# Nanobody substitutions against a bacterial DUF503 domain-containing protein

Target, a DUF503 domain-containing protein: MIVGIMTVELYISGATTLKEKRRVLKSIIDRIRSKYNVSISEVDNQDLWQRATLGVAAVSNETSHVSRMLDTVIRTIENNGEADLVDYSIEIL

Starting nanobody, numbered sequentially rather than by an antibody scheme: QVQLVESGGALVQPGGSLRLSCAASGFTIDGLLTRWYRQAPGKEREWVAGMGISGGKKSYEDSVKGRFTISRDDARNTVYLQMNSLKPEDTAVYYCNVRDLYSYWGQGTQVTVSS

Predicted structure:
Amino acid sequence: MIVGIMTVELYISGATTLKEKRRVLKSIIDRIRSKYNVSISEVDNQDLWQRATLGVAAVSNETSHVSRMLDTVIRTIENNGEADLVDYSIEIL
Amino acid sequence: QVQLVESGGALVQPGGSLRLSCAASGFTIDGLLTRWYRQAPGKEREWVAGMGISGGKKSYEDSVKGRFTISRDDARNTVYLQMNSLKPEDTAVYYCNVRDLYSYWGQGTQVTVSS
């Protein structure tokens, strides 16, 4: 069993309220959940208006499948256009 | 040996311009997440600008948007930050960062905006 985790740090340009941030995050999270077999949620910085930290987890029997899935997820998040990608990191457990 | 080296920091007057460079050696920056951070005295390091992993999408912190431009020259393996309309609050040490499997940092270049 191979488990991959990814931490994603986002900047939400122009957001001035938590409600605006939550709307952007819901759009991103719902899109990822609808397309990919991963777990995703906001895991830190819940009280910040322009910063968000998402956690993503994937499981497979092959390292290459986990890595490819997480790479695809991060590229989808970046191309969404509603938030800017500040950083990400991937760890295979 | 993997290395990032920033250059171009200087003392400038308010309203002035500078171009920072970050030369990478020991690895290729094409297709990697590349960013500029800054740290003013007594403050935490803050993200300023980034170039994405797909197609080189550019992103900026709101306070620099419209004044700063990040760019990359893949042939020279170098990232740039063009800084225009500089203000005293832009005074900081500027750091280049590249995300691969690991996170790589340069040693920083000092920018001072003062009369």
């Amino acid at each position: 069993m191979i488990v991959g985790i990814m931490t994603v740090e986002l900047y939400i340009s122009g957001a001035t309220t938590l409600k605006e941030k939550r709307r952007v995050l819901k759009s991103i999270i719902d899109r990822i959940r609808s397309k990919y077999n991963v777990s995703i949620s906001e895991v830190d910085n819940q009280d910040l208006w322009q910063r968000a930290t998402l956690g993503v987890a994937a499981v497979s029997n092959e390292t290459s499948h986990v890595s490819r899935m997480l790479d695809t997820v991060i590229r989808t998040i970046e191309n969404n256009g509603e938030a800017d990608l500040v950083d990400y990191s991937i760890e295979i457990l | 040996q993997v290395q990032l080296v920033e250059s171009g920091g200087a003392l400038v007057q308010p309203g002035g311009s500078l171009r920072l460079s970050c030369a990478a050696s020991g690895f290729t920056i094409d297709g990697l997440l590349t960013r500029w951070y800054r740290q003013a005295p007594g403050k935490e390091r803050e993200w300023v600008a980034g170039m994405g992993i797909s197609g080189g999408k550019k992103s900026y912190e709101d306070s620099v948007k419209g004044r700063f431009t990040i760019s990359r020259d893949d042939a020279r393996n170098t990232v740039y930050l063009q800084m225009n309309s500089l203000k005293p609050e832009d005074t900081a040490v500027y750091y280049c960062n590249v995300r691969d499997l690991y996170s790589y940092w340069g040693q920083g270049t000092q920018v001072t905006v003062s009369s």

Every structure and binding outcome here is a computer prediction, not a measurement.

## Mutant 1: R35K/G52N/S59G

Binder R35 in CDR1 forms a salt bridge with target D87 and hydrogen-bonds to the V86 backbone. In CDR2, G52 grazes target E78, and S59 rests against target D84.

The mutant comes out ahead of the start in the prediction and becomes the incumbent, the base for further substitutions. K35 preserves the arginine's contacts, N52 packs against E78, and G59 only brushes D84. Binder S54 loses its side-chain hydrogen bonds, while K57 trades its bond to the target E78 backbone for one to the A83 backbone and a salt bridge with D84. CDR2 may sit better, but no single substitution can be credited.

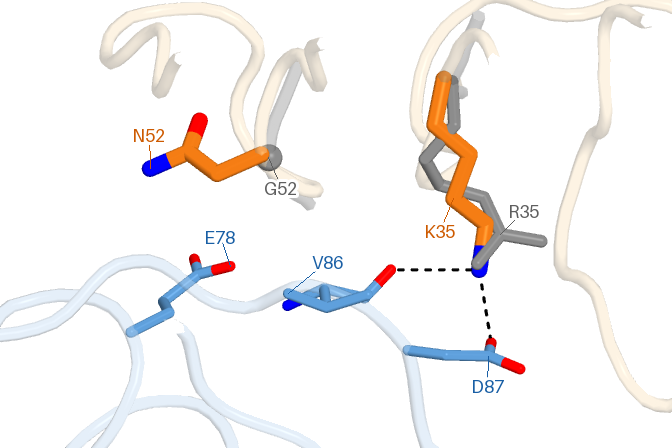
R35K and G52N, with old side chains gray, new ones orange, and target E78, V86 and D87 blue. These views use one predicted model apiece and draw its polar contacts as dashes; the description keeps to bonds found in a majority of the models.

## Mutant 2: K57Y

Binder K57 in CDR2 pairs with target D84 and hydrogen-bonds to the backbone of N80 and A83.

The prediction puts K57Y far behind the incumbent, with no reliable pose. Tyrosine probably cannot replace a flexible, positive side chain that serves both a carboxylate and backbone carbonyls.

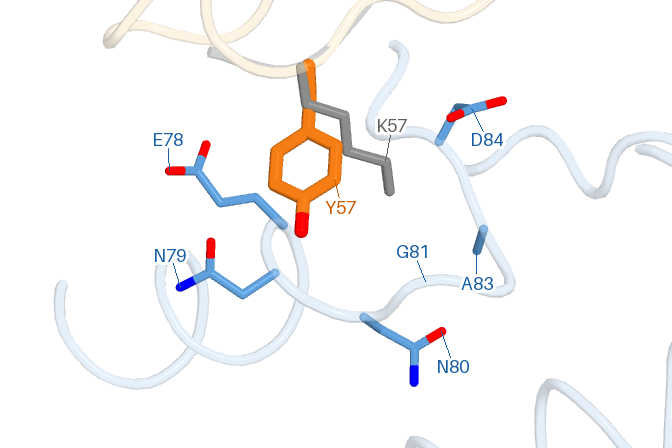
K57Y overlaid on the incumbent's pose, near target N80, A83 and D84.

## Mutant 3: L33F

Binder L33 in CDR1 lies against target strand residues L85, D87 and Y88.

This mutant comes out far behind, and the model cannot place it with confidence. Phenylalanine is still hydrophobic, so the likely problem is fitting its larger, rigid ring against the strand.

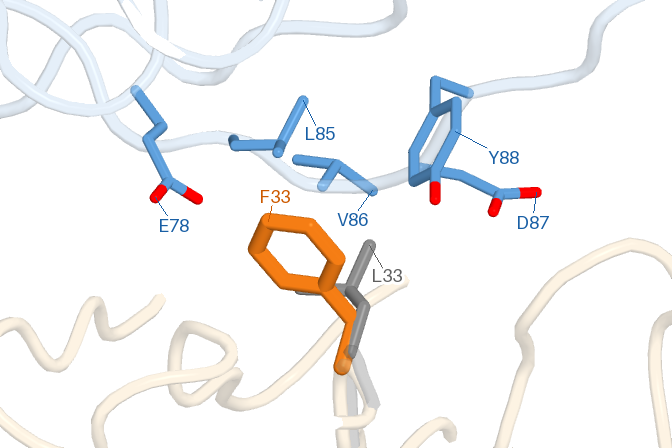
L33F overlaid on the incumbent's pose, near target L85, D87 and Y88.

## Mutant 4: Y102E

Binder Y102 in CDR3 makes no lasting contact with the target.

Y102E comes out ahead in the prediction and joins the incumbent. The glutamate has no steady partner either, so the contacts do not explain the gain.

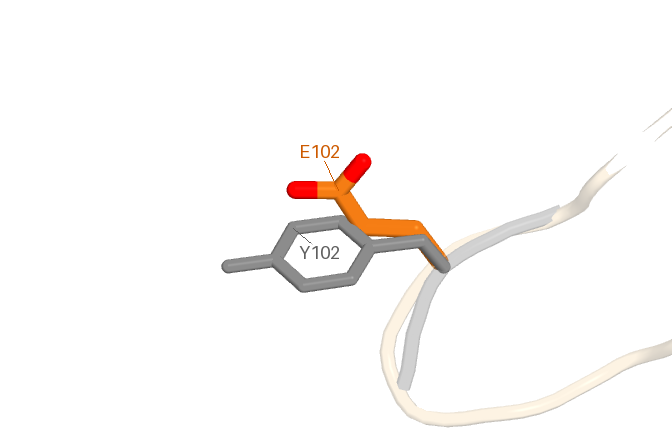
Y102E, with no target residue near enough to draw.

## Mutant 5: I53L

Binder I53 in CDR2 packs against target helix residues I74, R75 and E78 and strand residues L85 and Y88. Its backbone hydrogen-bonds to E78.

The mutant comes out about level, and the incumbent keeps I53. Leucine retains only the E78 and Y88 contacts, and binder S54 loses its backbone bond to E78. Isoleucine's broader packing apparently adds little.

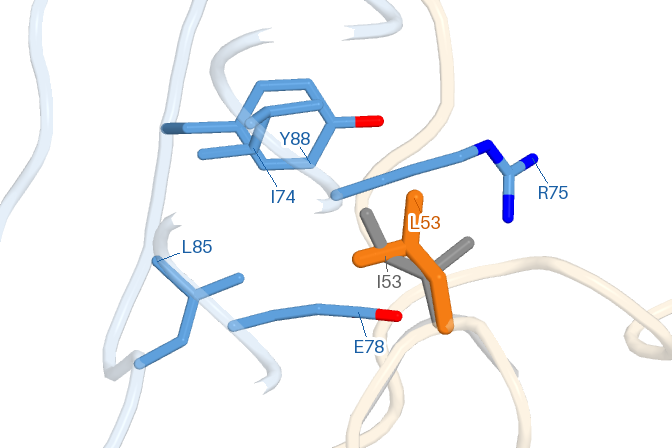
I53L among target I74, R75, E78, L85 and Y88.

## Mutant 6: L33F/K35E/R99S

Binder L33 rests on the target strand, where K35 and CDR3 residue R99 both form salt bridges with target D87. They also hydrogen-bond to the backbone of V86 and Y88, respectively.

The combination falls far behind in the prediction and yields no dependable pose. Removing both positive charges and putting an acid near D87 is plausibly costly, but L33F alone already carries a large penalty.

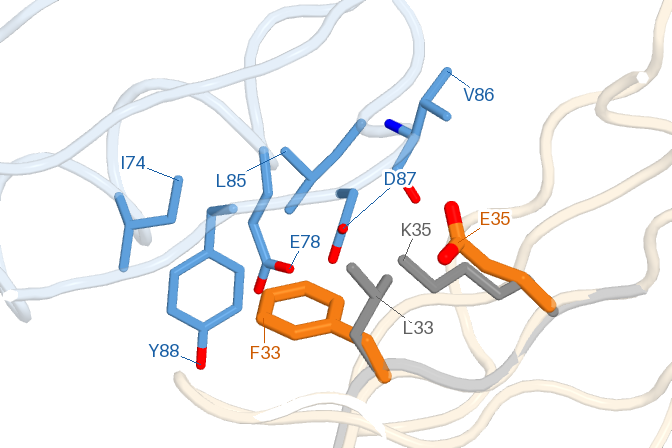
L33F and K35E overlaid on the incumbent's pose, near target L85, V86, D87 and Y88.

## Mutant 7: G59L

Binder G59 in CDR2 makes only glancing contact with target D84.

With leucine there, the design comes out far behind, and its placement is uncertain. A bulky nonpolar group may be unwelcome beside the aspartate that pairs with binder K57.

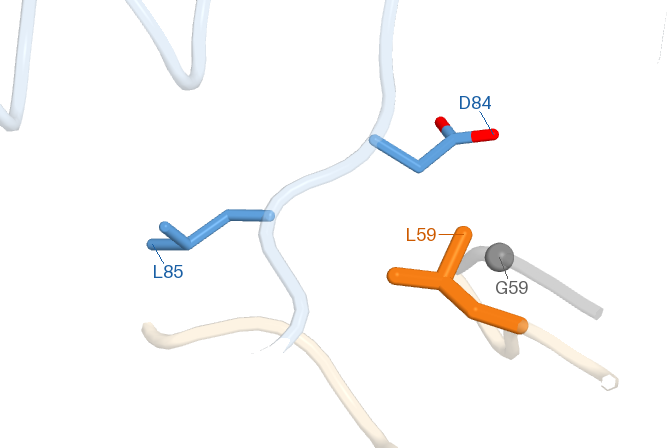
G59L beside target D84 and L85.

## Mutant 8: L33K/G59A

Binder L33 contacts target L85, D87 and Y88, while G59 skims D84.

The pair lands far behind the incumbent, without a trustworthy predicted pose. Lysine may bury a charge against nonpolar L85 and Y88, or alanine may disturb the fit that glycine allows. These effects cannot be separated here.

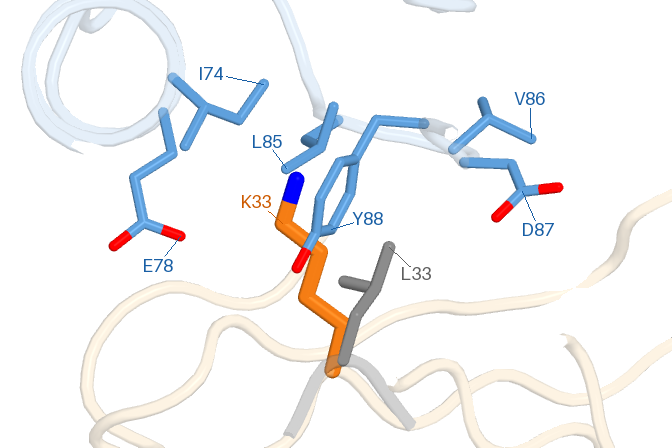
L33K overlaid on the incumbent's pose, near target L85, D87 and Y88.

## Mutant 9: K35S

Binder K35 reaches both the carboxylate of target D87 and the backbone of V86.

In the prediction, K35S comes out far behind, and no convincing complex emerges. Serine is neutral and probably too short for the contacts that arginine and lysine both make.

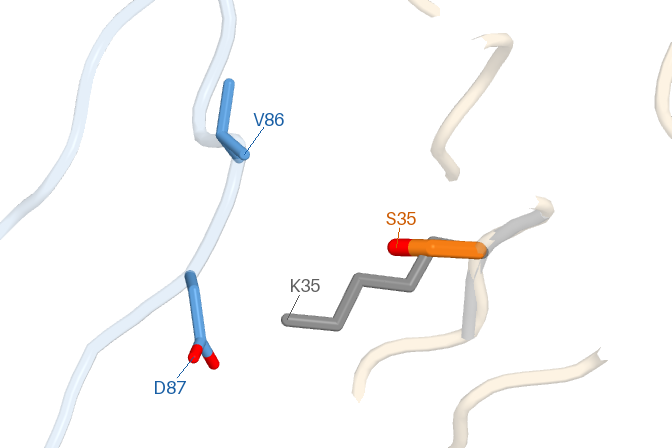
K35S overlaid on the incumbent's pose, near target V86 and D87.

## Mutant 10: G59S/S103K

Binder G59, which brushes target D84, reverts to the starting serine. S103 in CDR3 has no persistent target contact.

This mutant comes out far behind. S59 packs against D84 and hydrogen-bonds to it, but binder I53 loses target I74 and L85, and binder S54 loses its backbone bond to E78. Serine may shift CDR2, although I53L sheds those same contacts without penalty, and S103K could contribute. An added hydrogen bond does not guarantee better predicted binding.

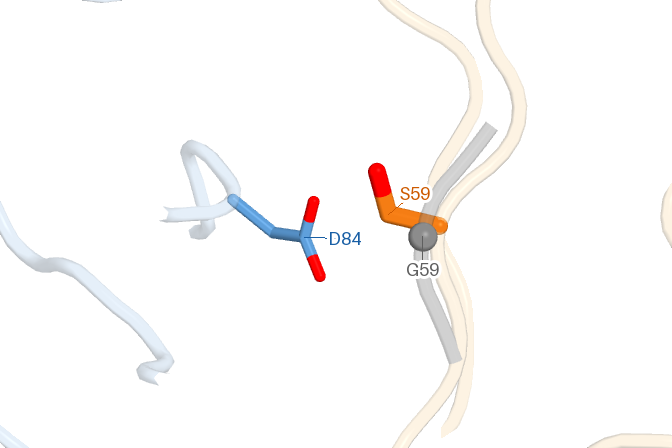
G59S beside target D84.

## Mutant 11: R99N

Binder R99 forms a salt bridge with target D87, lies against Y88 and hydrogen-bonds to its backbone.

The prediction leaves R99N far behind. Asparagine still hydrogen-bonds to D87 and the Y88 backbone, but the salt bridge and packing disappear. Arginine's charge and length therefore seem to matter beyond its hydrogen bonds.

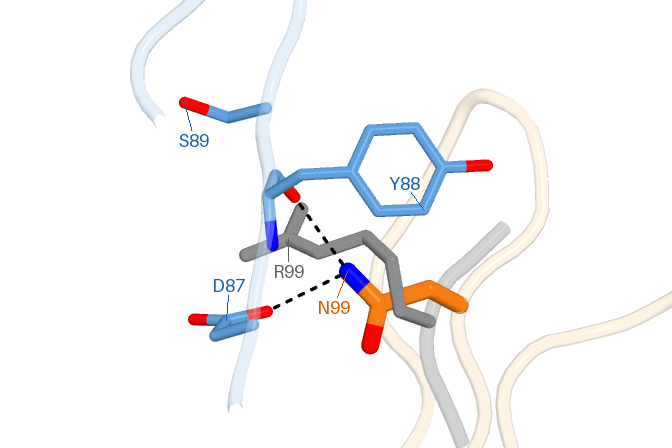
R99N beside target D87, Y88 and S89.

## Mutant 12: I53H/K58T

Binder I53 spans target I74, R75, E78, L85 and Y88. K58, also in CDR2, only grazes target D84.

The pair comes out ahead in the prediction and is carried forward. H53 keeps the backbone bond to E78 and the packing against R75, E78 and Y88, and adds side-chain hydrogen bonds to E78 and Y88. T58 stays marginal. Binder W47 gains contact with target D84 and binder N52 bonds to N79, while the L33 contact with D87 and the S54 backbone bond to E78 lapse. A polar ring plausibly suits this partly polar patch, though K58T may share the credit.

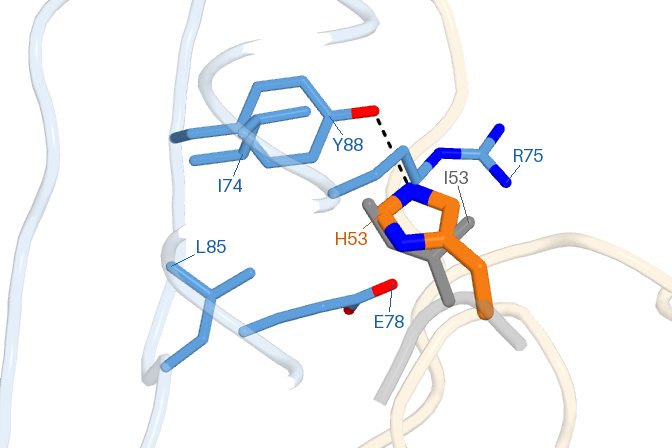
I53H among target I74, R75, E78, L85 and Y88.

## Mutant 13: K35W

In the new incumbent, binder K35 still engages target D87 and the V86 backbone.

Tryptophan puts the design far behind. It lies across target L85, V86 and D87 and bonds to the L85 backbone, while binder Y37 picks up the V86 backbone. However, the salt bridge is gone, binder H53 loses target Y88, and binder E61 loses its hydrogen bond to target Y11. Extra packing seems a poor exchange for the charge, and the bulk may unsettle other contacts.

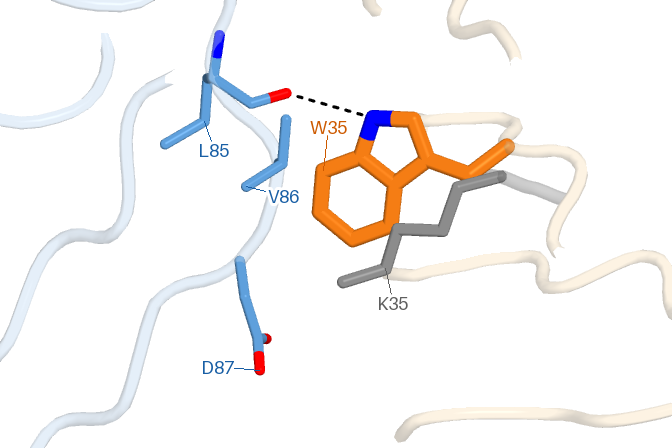
K35W beside target L85, V86 and D87.

## Mutant 14: L33V/G59E

Binder L33 now rests on target L85 and Y88, and G59 remains at the edge of D84.

The mutant comes out far behind, with no well-defined pose. Valine may be too short to reach the strand, and glutamate may repel D84, but neither is tested alone.

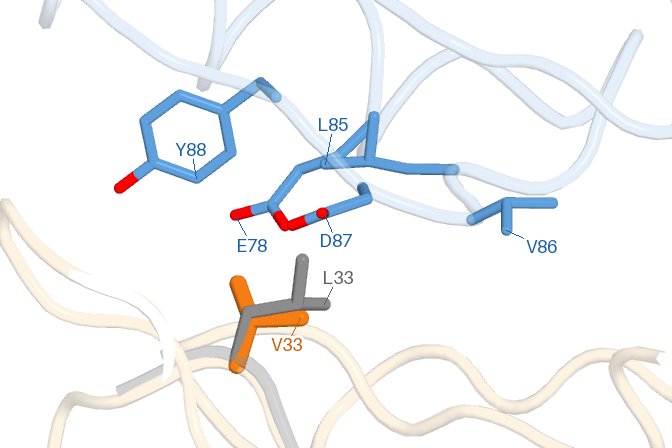
L33V overlaid on the incumbent's pose, near target L85, D87 and Y88.

## Mutant 15: G59L

Binder G59, still scarcely touching target D84, becomes leucine in a background that now includes I53H/K58T.

Once again the substitution comes out far behind in the prediction. This time a pose shows L59 against D84, while binder W47 loses that contact. The hydrogen bonds from binder K35 to the target V86 backbone and from binder N52 to target N79 also vanish, suggesting that leucine crowds the interface.

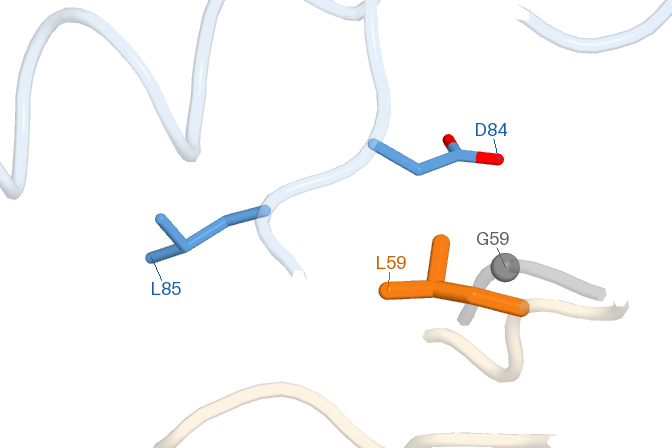
G59L beside target D84 and L85.

## Mutant 16: L33Y/N52K/T58N

Binder L33 contacts target L85 and Y88, N52 rests on target E78 and bonds to N79, and T58 brushes target D84.

The prediction places this combination far behind the incumbent. Y33 packs against L85 and V86 and bonds to the L85 backbone, K52 lies on E78 and bonds to its backbone, and N58 remains peripheral. Binder K57 loses its links to target A83 and D84. That loss may explain the drop, as K57Y suggests, but it cannot be assigned to one substitution.

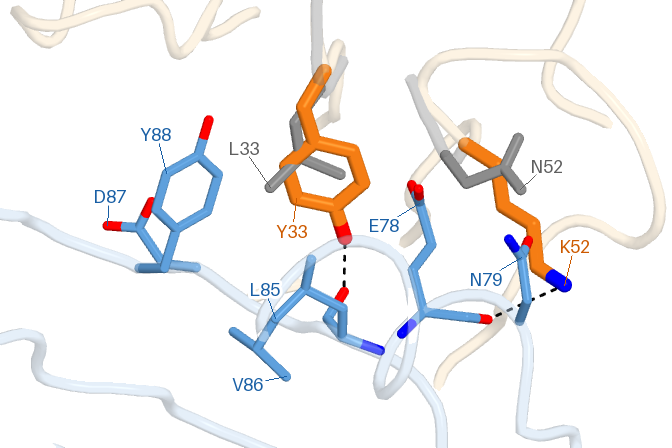
L33Y and N52K near target E78, N79, L85, V86 and Y88.

## The resulting design

The best design is mutant 12, which carries R35K/G52N/I53H/K58T/S59G/Y102E. It comes out far ahead of the start in the prediction, with a confidently modelled interface.

Final sequence: QVQLVESGGALVQPGGSLRLSCAASGFTIDGLLTKWYRQAPGKEREWVAGMNHSGGKTGYEDSVKGRFTISRDDARNTVYLQMNSLKPEDTAVYYCNVRDLESYWGQGTQVTVSS

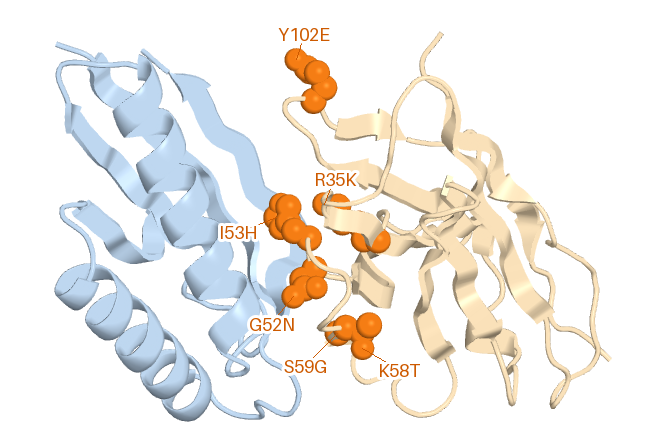
The whole final complex, with the target pale blue, the binder pale orange and side chains that differ from the start as orange spheres.

## What this target wants from a binder

The predictions favor long, positive side chains facing the target's acidic strand: binder K35 and R99 at D87, and K57 at D84, each also hydrogen-bonding to the target backbone. They favor leucine at binder position 33, against target L85 and Y88, and glycine at 59, although only leucine is tested alone there.

Near the target helix, isoleucine and leucine serve about equally at binder position 53. The best design uses polar H53 and N52 to bond with target E78, Y88 and N79, though each arrives with other substitutions. E102 is favored for reasons the contacts do not reveal. Binder framework residues W47, E61, D62 and K65 cover the patch around target Y11 and S13, but are never varied.

The predictions argue against removing the positive charge at 35, 57 or 99, placing aromatic rings at 33, 35 or 57, and adding bulk at 59.